The target is a CENP-V/GFA domain-containing protein from Actinomycetota, and the sequence shown may be only one domain of it. The site of interest spans strands, loops and short helical stretches, mixing acidic side chains with arginines and some hydrophobic ones.

Target sequence: MSATDASDDIRATGGCLCGAVRYAVRGPLREVVVCHCGRCRRTHGDAAGYANCAAADLELLEDDGLRWFAQEGRERGFCRTCGASLFWRVAAGATLSIAAGTIDAPTGLRTVAHIFLDSRGDYESTPVEGEHFGAGLPDGWAAPVSRGVG

The starting binder is a helical minibinder of 74 residues: MELTRREKFRILYLLYRRLKRRVAANGGKASPEMIAELLRELRREFPELRGKPAFLARMRRFLERQARWLVAQQ

The predicted pose of the binder on its target:
């Protein structure tokens, strides 16, 4: 039996700026993908990096500040108190994207891709890390997964 | 006997809540002794955890991470 063989491990914790939303993630996180699309830029004030997990792996420790903005079958979770944008999901979907900037350091994550680069803000420089995609992730893209902070 | 995911979350939430209260009562400060006492309380309340050292080690790391966050909020 291995000390690392535990789907019960707390892979990460995180939250908003003010503490009114706090979460724990039990289970692996997909490595960070940075989205440059217009909706992400308006949500975060710039392109934003996201990790991803199974929806069932996210546990809320504080949810008093959590509110959801629904648009076109998608939902964005944010803190009503401080404005931090934390989550994105397809409504009723099995997975949840988590804004990487809300994850407590050390994260053990790295940026592995940039998507919607064709839509990036005109002030942005060319990214140097990860795979570059002008639009969304291609079909069959193998998402790297991180299981621990180490 | 294995703990269910619901039981593990209940324990995690209980520990978080107790830590938060103790940090608030201690002027926004935390200590290794505070975390050790929380884990001793947990073992007394849930004797079955005495045979689960890997789980207890994970809860210690969880508490350490939350303590850093709670202290930083000061």

All structures and binding outcomes here are computed predictions, not measurements. Each step mutates the incumbent, the best design so far, and is compared with it. The first incumbent is the starting design, which has no reliably predicted position on the target.

Problem: What does L12D, in the binder's first helix, do to the starting design?

Solution: The modelled interface improves greatly, and this variant becomes the incumbent. Binder Asp12 forms a salt bridge with target Arg26, which leucine could not do, and rests against target Glu59 despite their like charges. The new charge pair plausibly fixes the helix in place.

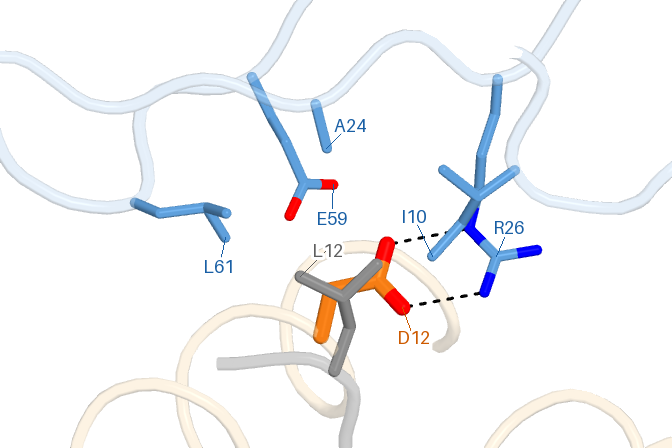
L12D near target Arg26 and Glu59, with the old side chain gray, the new one orange and target residues blue. In every panel, a dashed line is a polar contact in that particular model; the discussion ignores those that don't recur across predictions.

Problem: How does R17K, further along the first helix, compare?

Solution: It scores level with the incumbent and is not kept. Binder Lys17 retains arginine's salt bridge with target Glu62 but loses its hydrogen bond to the target's Leu61 backbone, while binder Tyr16 gains contact with Glu62. Either positive side chain seems to serve.

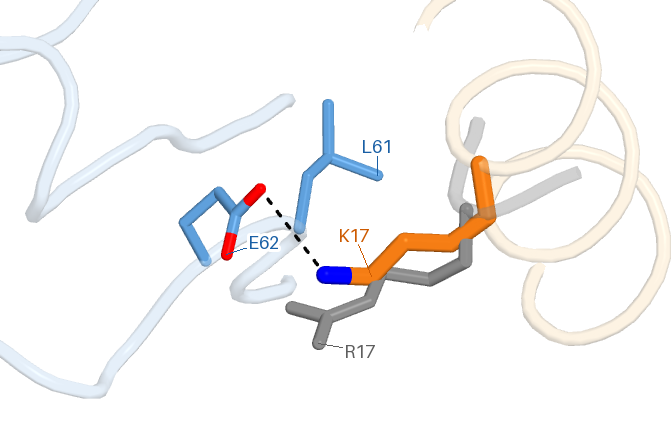
R17K beside target Leu61 and Glu62.

Problem: What follows from F9N in the first helix?

Solution: The modelled interaction gets much weaker, and the mutation is dropped. Binder Phe9 lies against target Arg26, Ala56, Asp57 and Glu59, whereas with the small, polar asparagine the binder has no dependable placement. This version of the design appears to rely on the ring's broad contact.

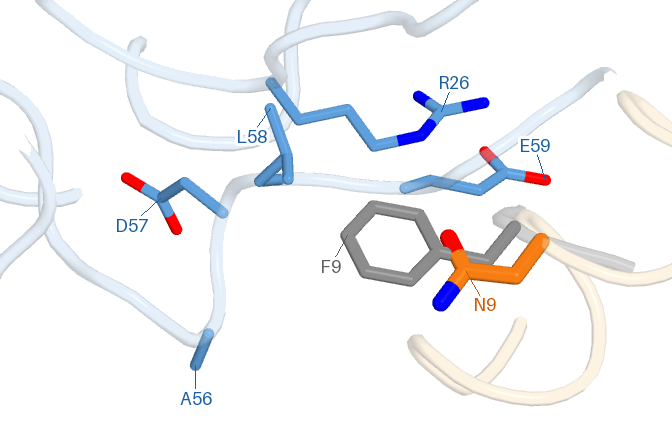
F9N among target Arg26, Ala56, Asp57 and Glu59.

Problem: How do K8Q and F9L fare together in the first helix?

Solution: The pair scores far below the incumbent. Glutamine removes the charge behind binder Lys8's salt bridge with target Asp8, and leucine replaces the Phe9 ring with a smaller, branched group. The predicted pose becomes uncertain, and either mutation could be responsible.

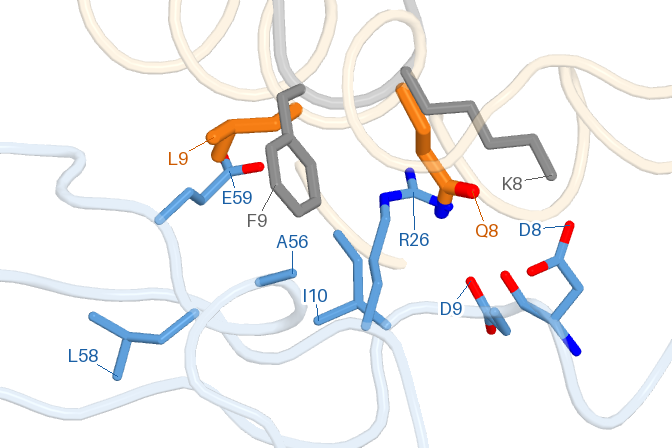
K8Q and F9L laid onto the earlier design's pose, near target Asp8, Arg26 and Glu59.

Problem: What happens with K8R and D12K, both in the first helix?

Solution: The modelled interface deteriorates sharply, so neither is kept. No trustworthy pose remains. Binder position 8 stays positive, but Lys12 would put a positive charge where aspartate paired with target Arg26. That reversal is a likely cause, though this step does not isolate it.

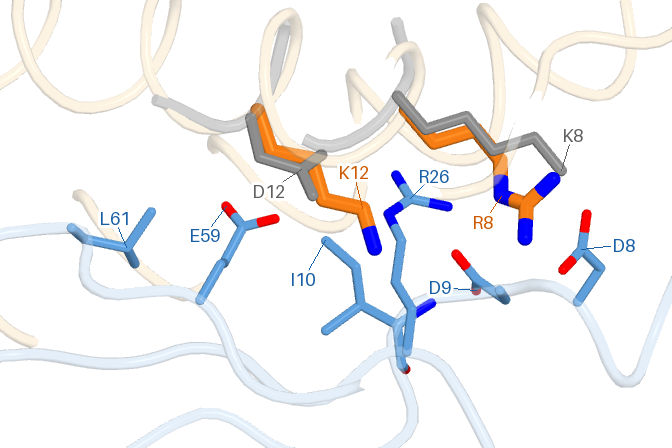
K8R and D12K laid onto the earlier design's pose, near target Asp8, Arg26 and Glu59.

Problem: What comes of Y13R in the first helix with F55Y in the fourth?

Solution: The modelled interaction gets stronger, and both mutations enter the incumbent. Binder Arg13 lies against target Leu61 as tyrosine did, Tyr55 only grazes target Arg26 as phenylalanine did, and Phe9 loses contact with target Ala56. These contacts do not explain the gain. Added positive charge may suit this acidic region, but neither mutation can claim the credit alone.

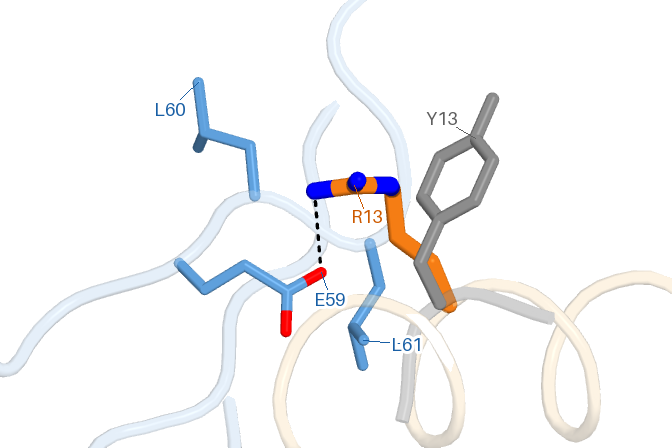
Y13R beside target Glu59, Leu60 and Leu61.

Problem: How does the design respond to Y16D in the first helix?

Solution: It scores far below the incumbent, which stands. Binder Tyr16 covers target Leu61, and with aspartate the binder can no longer be placed reliably. A short, charged side chain is probably a poor partner for leucine, and it may also repel nearby target Glu62.

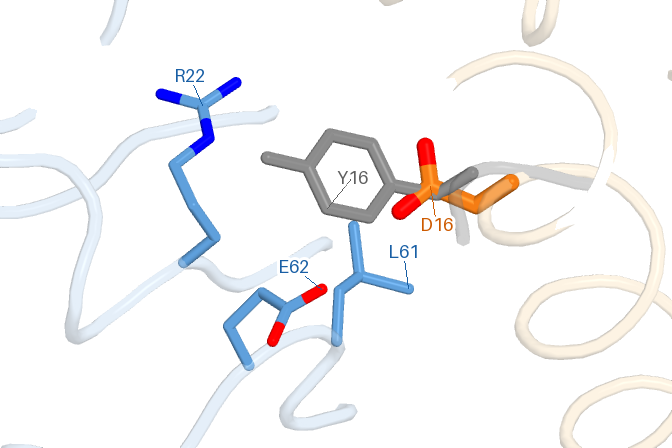
Y16D near target Arg22, Leu61 and Glu62.

Problem: What does K8R do on its own?

Solution: The modelled interaction gets weaker, so lysine stays. Binder Arg8 keeps the salt bridge with target Asp8 and remains near the like charge of target Arg26, but trades close contact with Arg26 for contact with Asp8. Binder Arg58 also pairs with Asp8, while binder Arg5 loses its hydrogen bond to the Arg26 backbone. The bulkier arginine may disturb its neighbour.

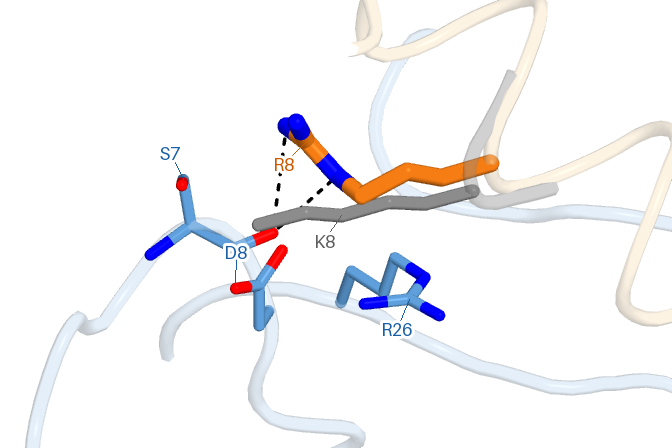
K8R beside target Ser7, Asp8 and Arg26.

Problem: What is the result of F9N together with R61E in the fourth helix?

Solution: The modelled interface improves, and both are carried forward. Binder Phe9 touched target Arg26, Asp57 and Glu59, while Asn9 touches only Glu59. Binder Arg5 now leans on Arg26, and binder Arg17 loses its bond to the target's Leu61 backbone. Binder position 61 has no lasting target contact before or after.

The contacts leave the gain unexplained. F9N was very costly earlier, so its effect evidently depends on context, which now includes Arg13, Tyr55 and Glu61 in the binder.

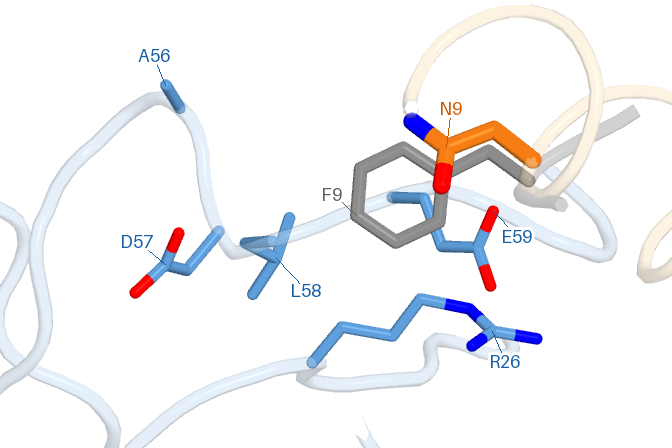
F9N near target Arg26, Asp57 and Glu59.

Problem: Where do R5Y in the first helix and Q73I in the fourth leave the design?

Solution: It scores far below the incumbent, and both are discarded. Binder Arg5 forms salt bridges with target Asp8 and Asp57 and a hydrogen bond to the Arg26 backbone, while binder Gln73 bonds to the target's Leu17 backbone. Tyrosine lacks the charge and isoleucine lacks a polar group. The pose becomes unreliable, with the blame undivided.

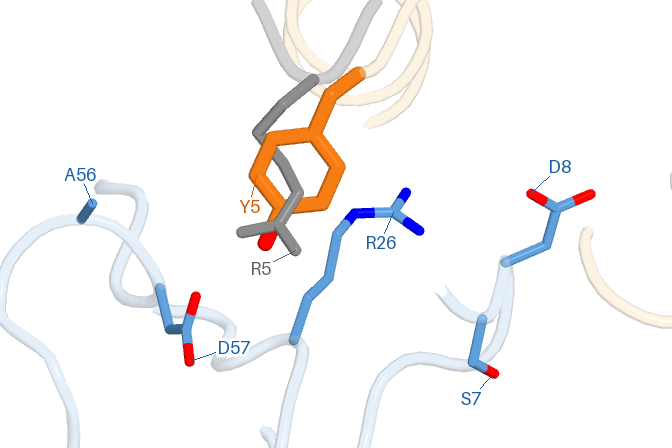
R5Y near target Asp8, Arg26 and Asp57.

Problem: What about W69D with Q73I, both in the fourth helix?

Solution: The modelled interaction gets much weaker, and the incumbent holds. Binder Trp69 spreads its ring over target Gly19 and Arg22, a surface aspartate is too small to cover. Isoleucine again cannot supply Gln73's hydrogen bond. No convincing pose survives, and either loss might account for that.

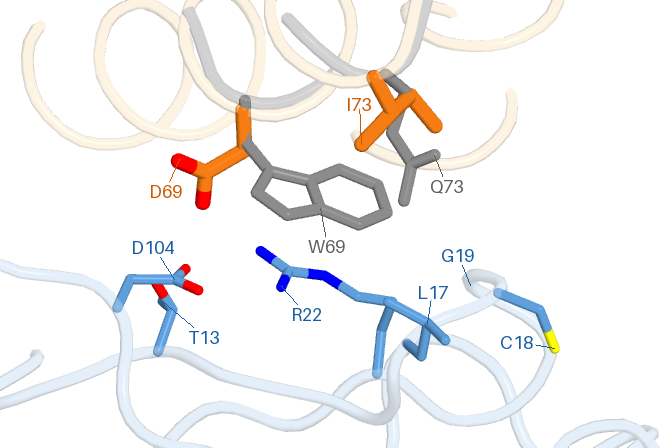
W69D and Q73I laid onto the earlier design's pose, near target Leu17, Gly19 and Arg22.

Problem: How does K8R fare in the present incumbent?

Solution: The modelled interface deteriorates severely, and lysine is retained. Binder Arg8 still pairs with target Asp8 but no longer rests on target Arg26. Binder Arg5 loses both its contact and its backbone bond with Arg26, and the distant binder Gln73 loses its bond to target Leu17. Preserving charge is apparently not enough here.

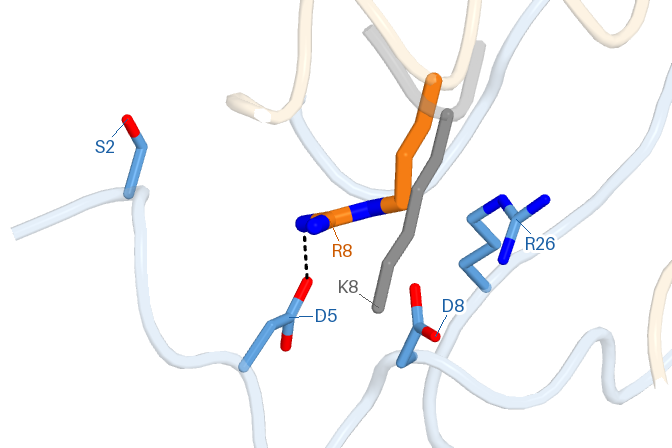
K8R near target Asp5, Asp8 and Arg26.

Problem: What do R17N and K20G do in the first helix?

Solution: The variant scores far below the incumbent and is set aside. Binder Arg17 and Lys20 each form a salt bridge with target Glu62, and neither replacement holds a steady target contact. Binder Arg5's bond to the target's Arg26 backbone also disappears. Leaving Glu62 unpaired probably hurts, and glycine may loosen the helix.

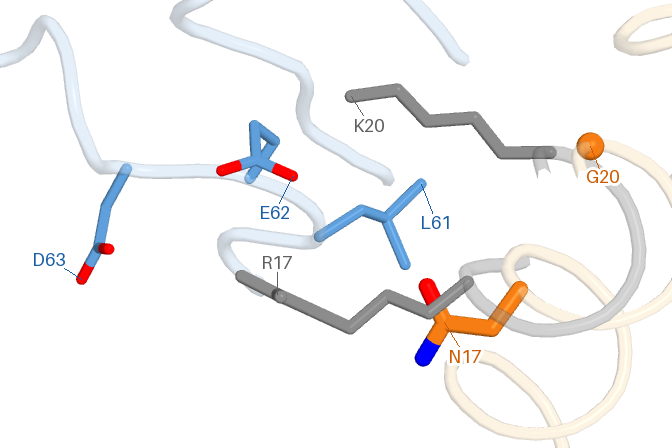
R17N and K20G near target Leu61, Glu62 and Asp63.

Problem: What is the effect of R5Y with D12N in the first helix?

Solution: The modelled interaction gets far weaker, so neither is adopted. Binder Tyr5 touches target Arg26 and Ala56 and bonds to the Ala56 backbone, but the salt bridges with Asp8 and Asp57 are gone. Binder Asn12 hydrogen-bonds to target Glu59 while giving up the Arg26 salt bridge, and binder Asn9 gains a bond to Arg26. The new hydrogen bonds seem a poor exchange for the charge pairs.

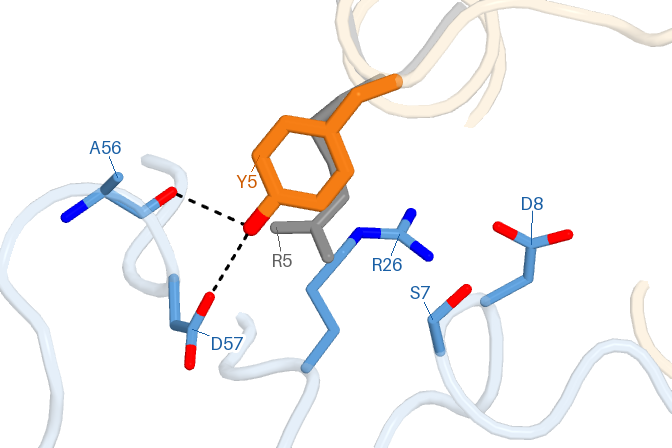
R5Y near target Asp8, Arg26, Ala56 and Asp57.

Problem: How do K20S in the first helix and Q66W in the fourth compare?

Solution: They score below the incumbent and are not kept. Binder Ser20 loses lysine's salt bridge with target Glu62. Binder Trp66 still touches target Thr13 but lacks glutamine's hydrogen bonds to Thr13 and Arg22, and binder Phe62 leaves target Leu61. New contacts, binder Tyr16 with target Arg22, Arg17 with the target's Leu61 backbone and Met59 with target Ile10, apparently fail to compensate.

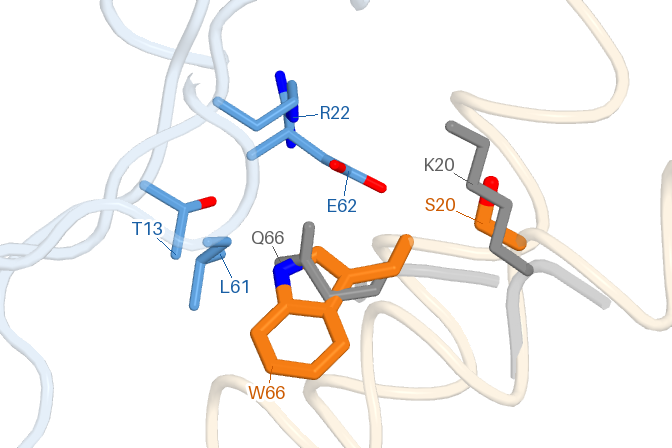
K20S and Q66W with target Thr13, Arg22, Leu61 and Glu62.

Problem: What does W69Y do in the fourth helix?

Solution: The modelled interface is essentially unchanged, and tryptophan stays. Binder Tyr69 keeps contact with target Arg22 but not Gly19. The bonds from binder Arg5 and Gln73 to the target backbone also vanish without evident cost. A smaller aromatic ring seems adequate.

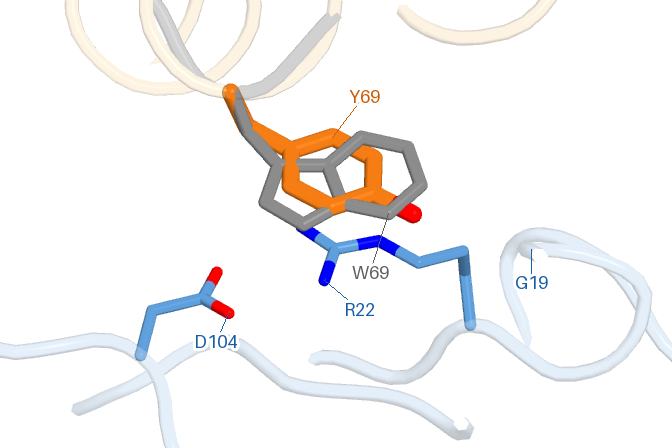
W69Y beside target Gly19, Arg22 and Asp104.

The best design overall carries F9N, L12D, Y13R, F55Y and R61E. It scores far above the start, and its interface is confidently predicted.

Final sequence: MELTRREKNRIDRLLYRRLKRRVAANGGKASPEMIAELLRELRREFPELRGKPAYLARMREFLERQARWLVAQQ

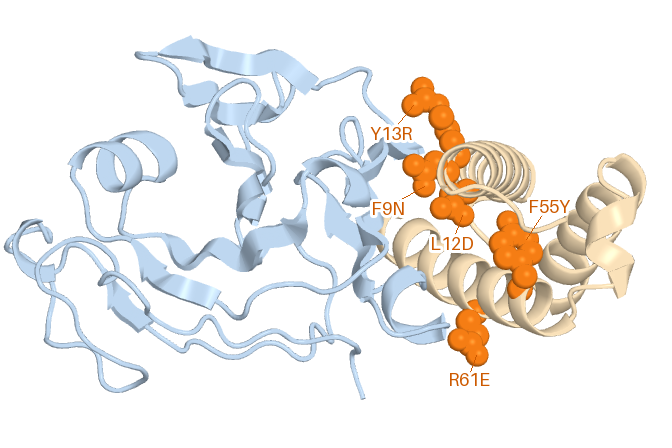
The final complex, with the target pale blue, the binder pale orange and side chains that differ from the start as orange spheres.

Against this target, the predictions favor a first helix with matched charges. Binder Asp12, facing target Arg26, has the clearest support. Around it, binder Arg5 pairs with target Asp8 and Asp57, Lys8 with Asp8, and Arg17 and Lys20 with Glu62. In the final model, binder Arg13 also pairs with target Asp63 and bonds to the Leu60 backbone. Lysine can serve at binder position 17, but position 8 prefers lysine to arginine, and the choice at position 9 depends on context.

The predictions also favor covering target Leu61 with binder Tyr16, and an aromatic ring at binder position 69 against target Arg22. Along the fourth helix, binder Gln66 bonds to target Thr13 and Arg22, and Gln73 to the Leu17 backbone, though both were changed only in pairs. Binder Phe62, against target Ile10, Thr13 and Leu61, and binder Arg58, paired with target Asp9, contribute contacts but are untested.

The changes to avoid in these models are Arg8 and Asp16 in the binder and, on the evidence of paired mutations, removing the charges at positions 5, 12, 17 and 20, reversing the charge at 12, or replacing the ring at 69 with aspartate.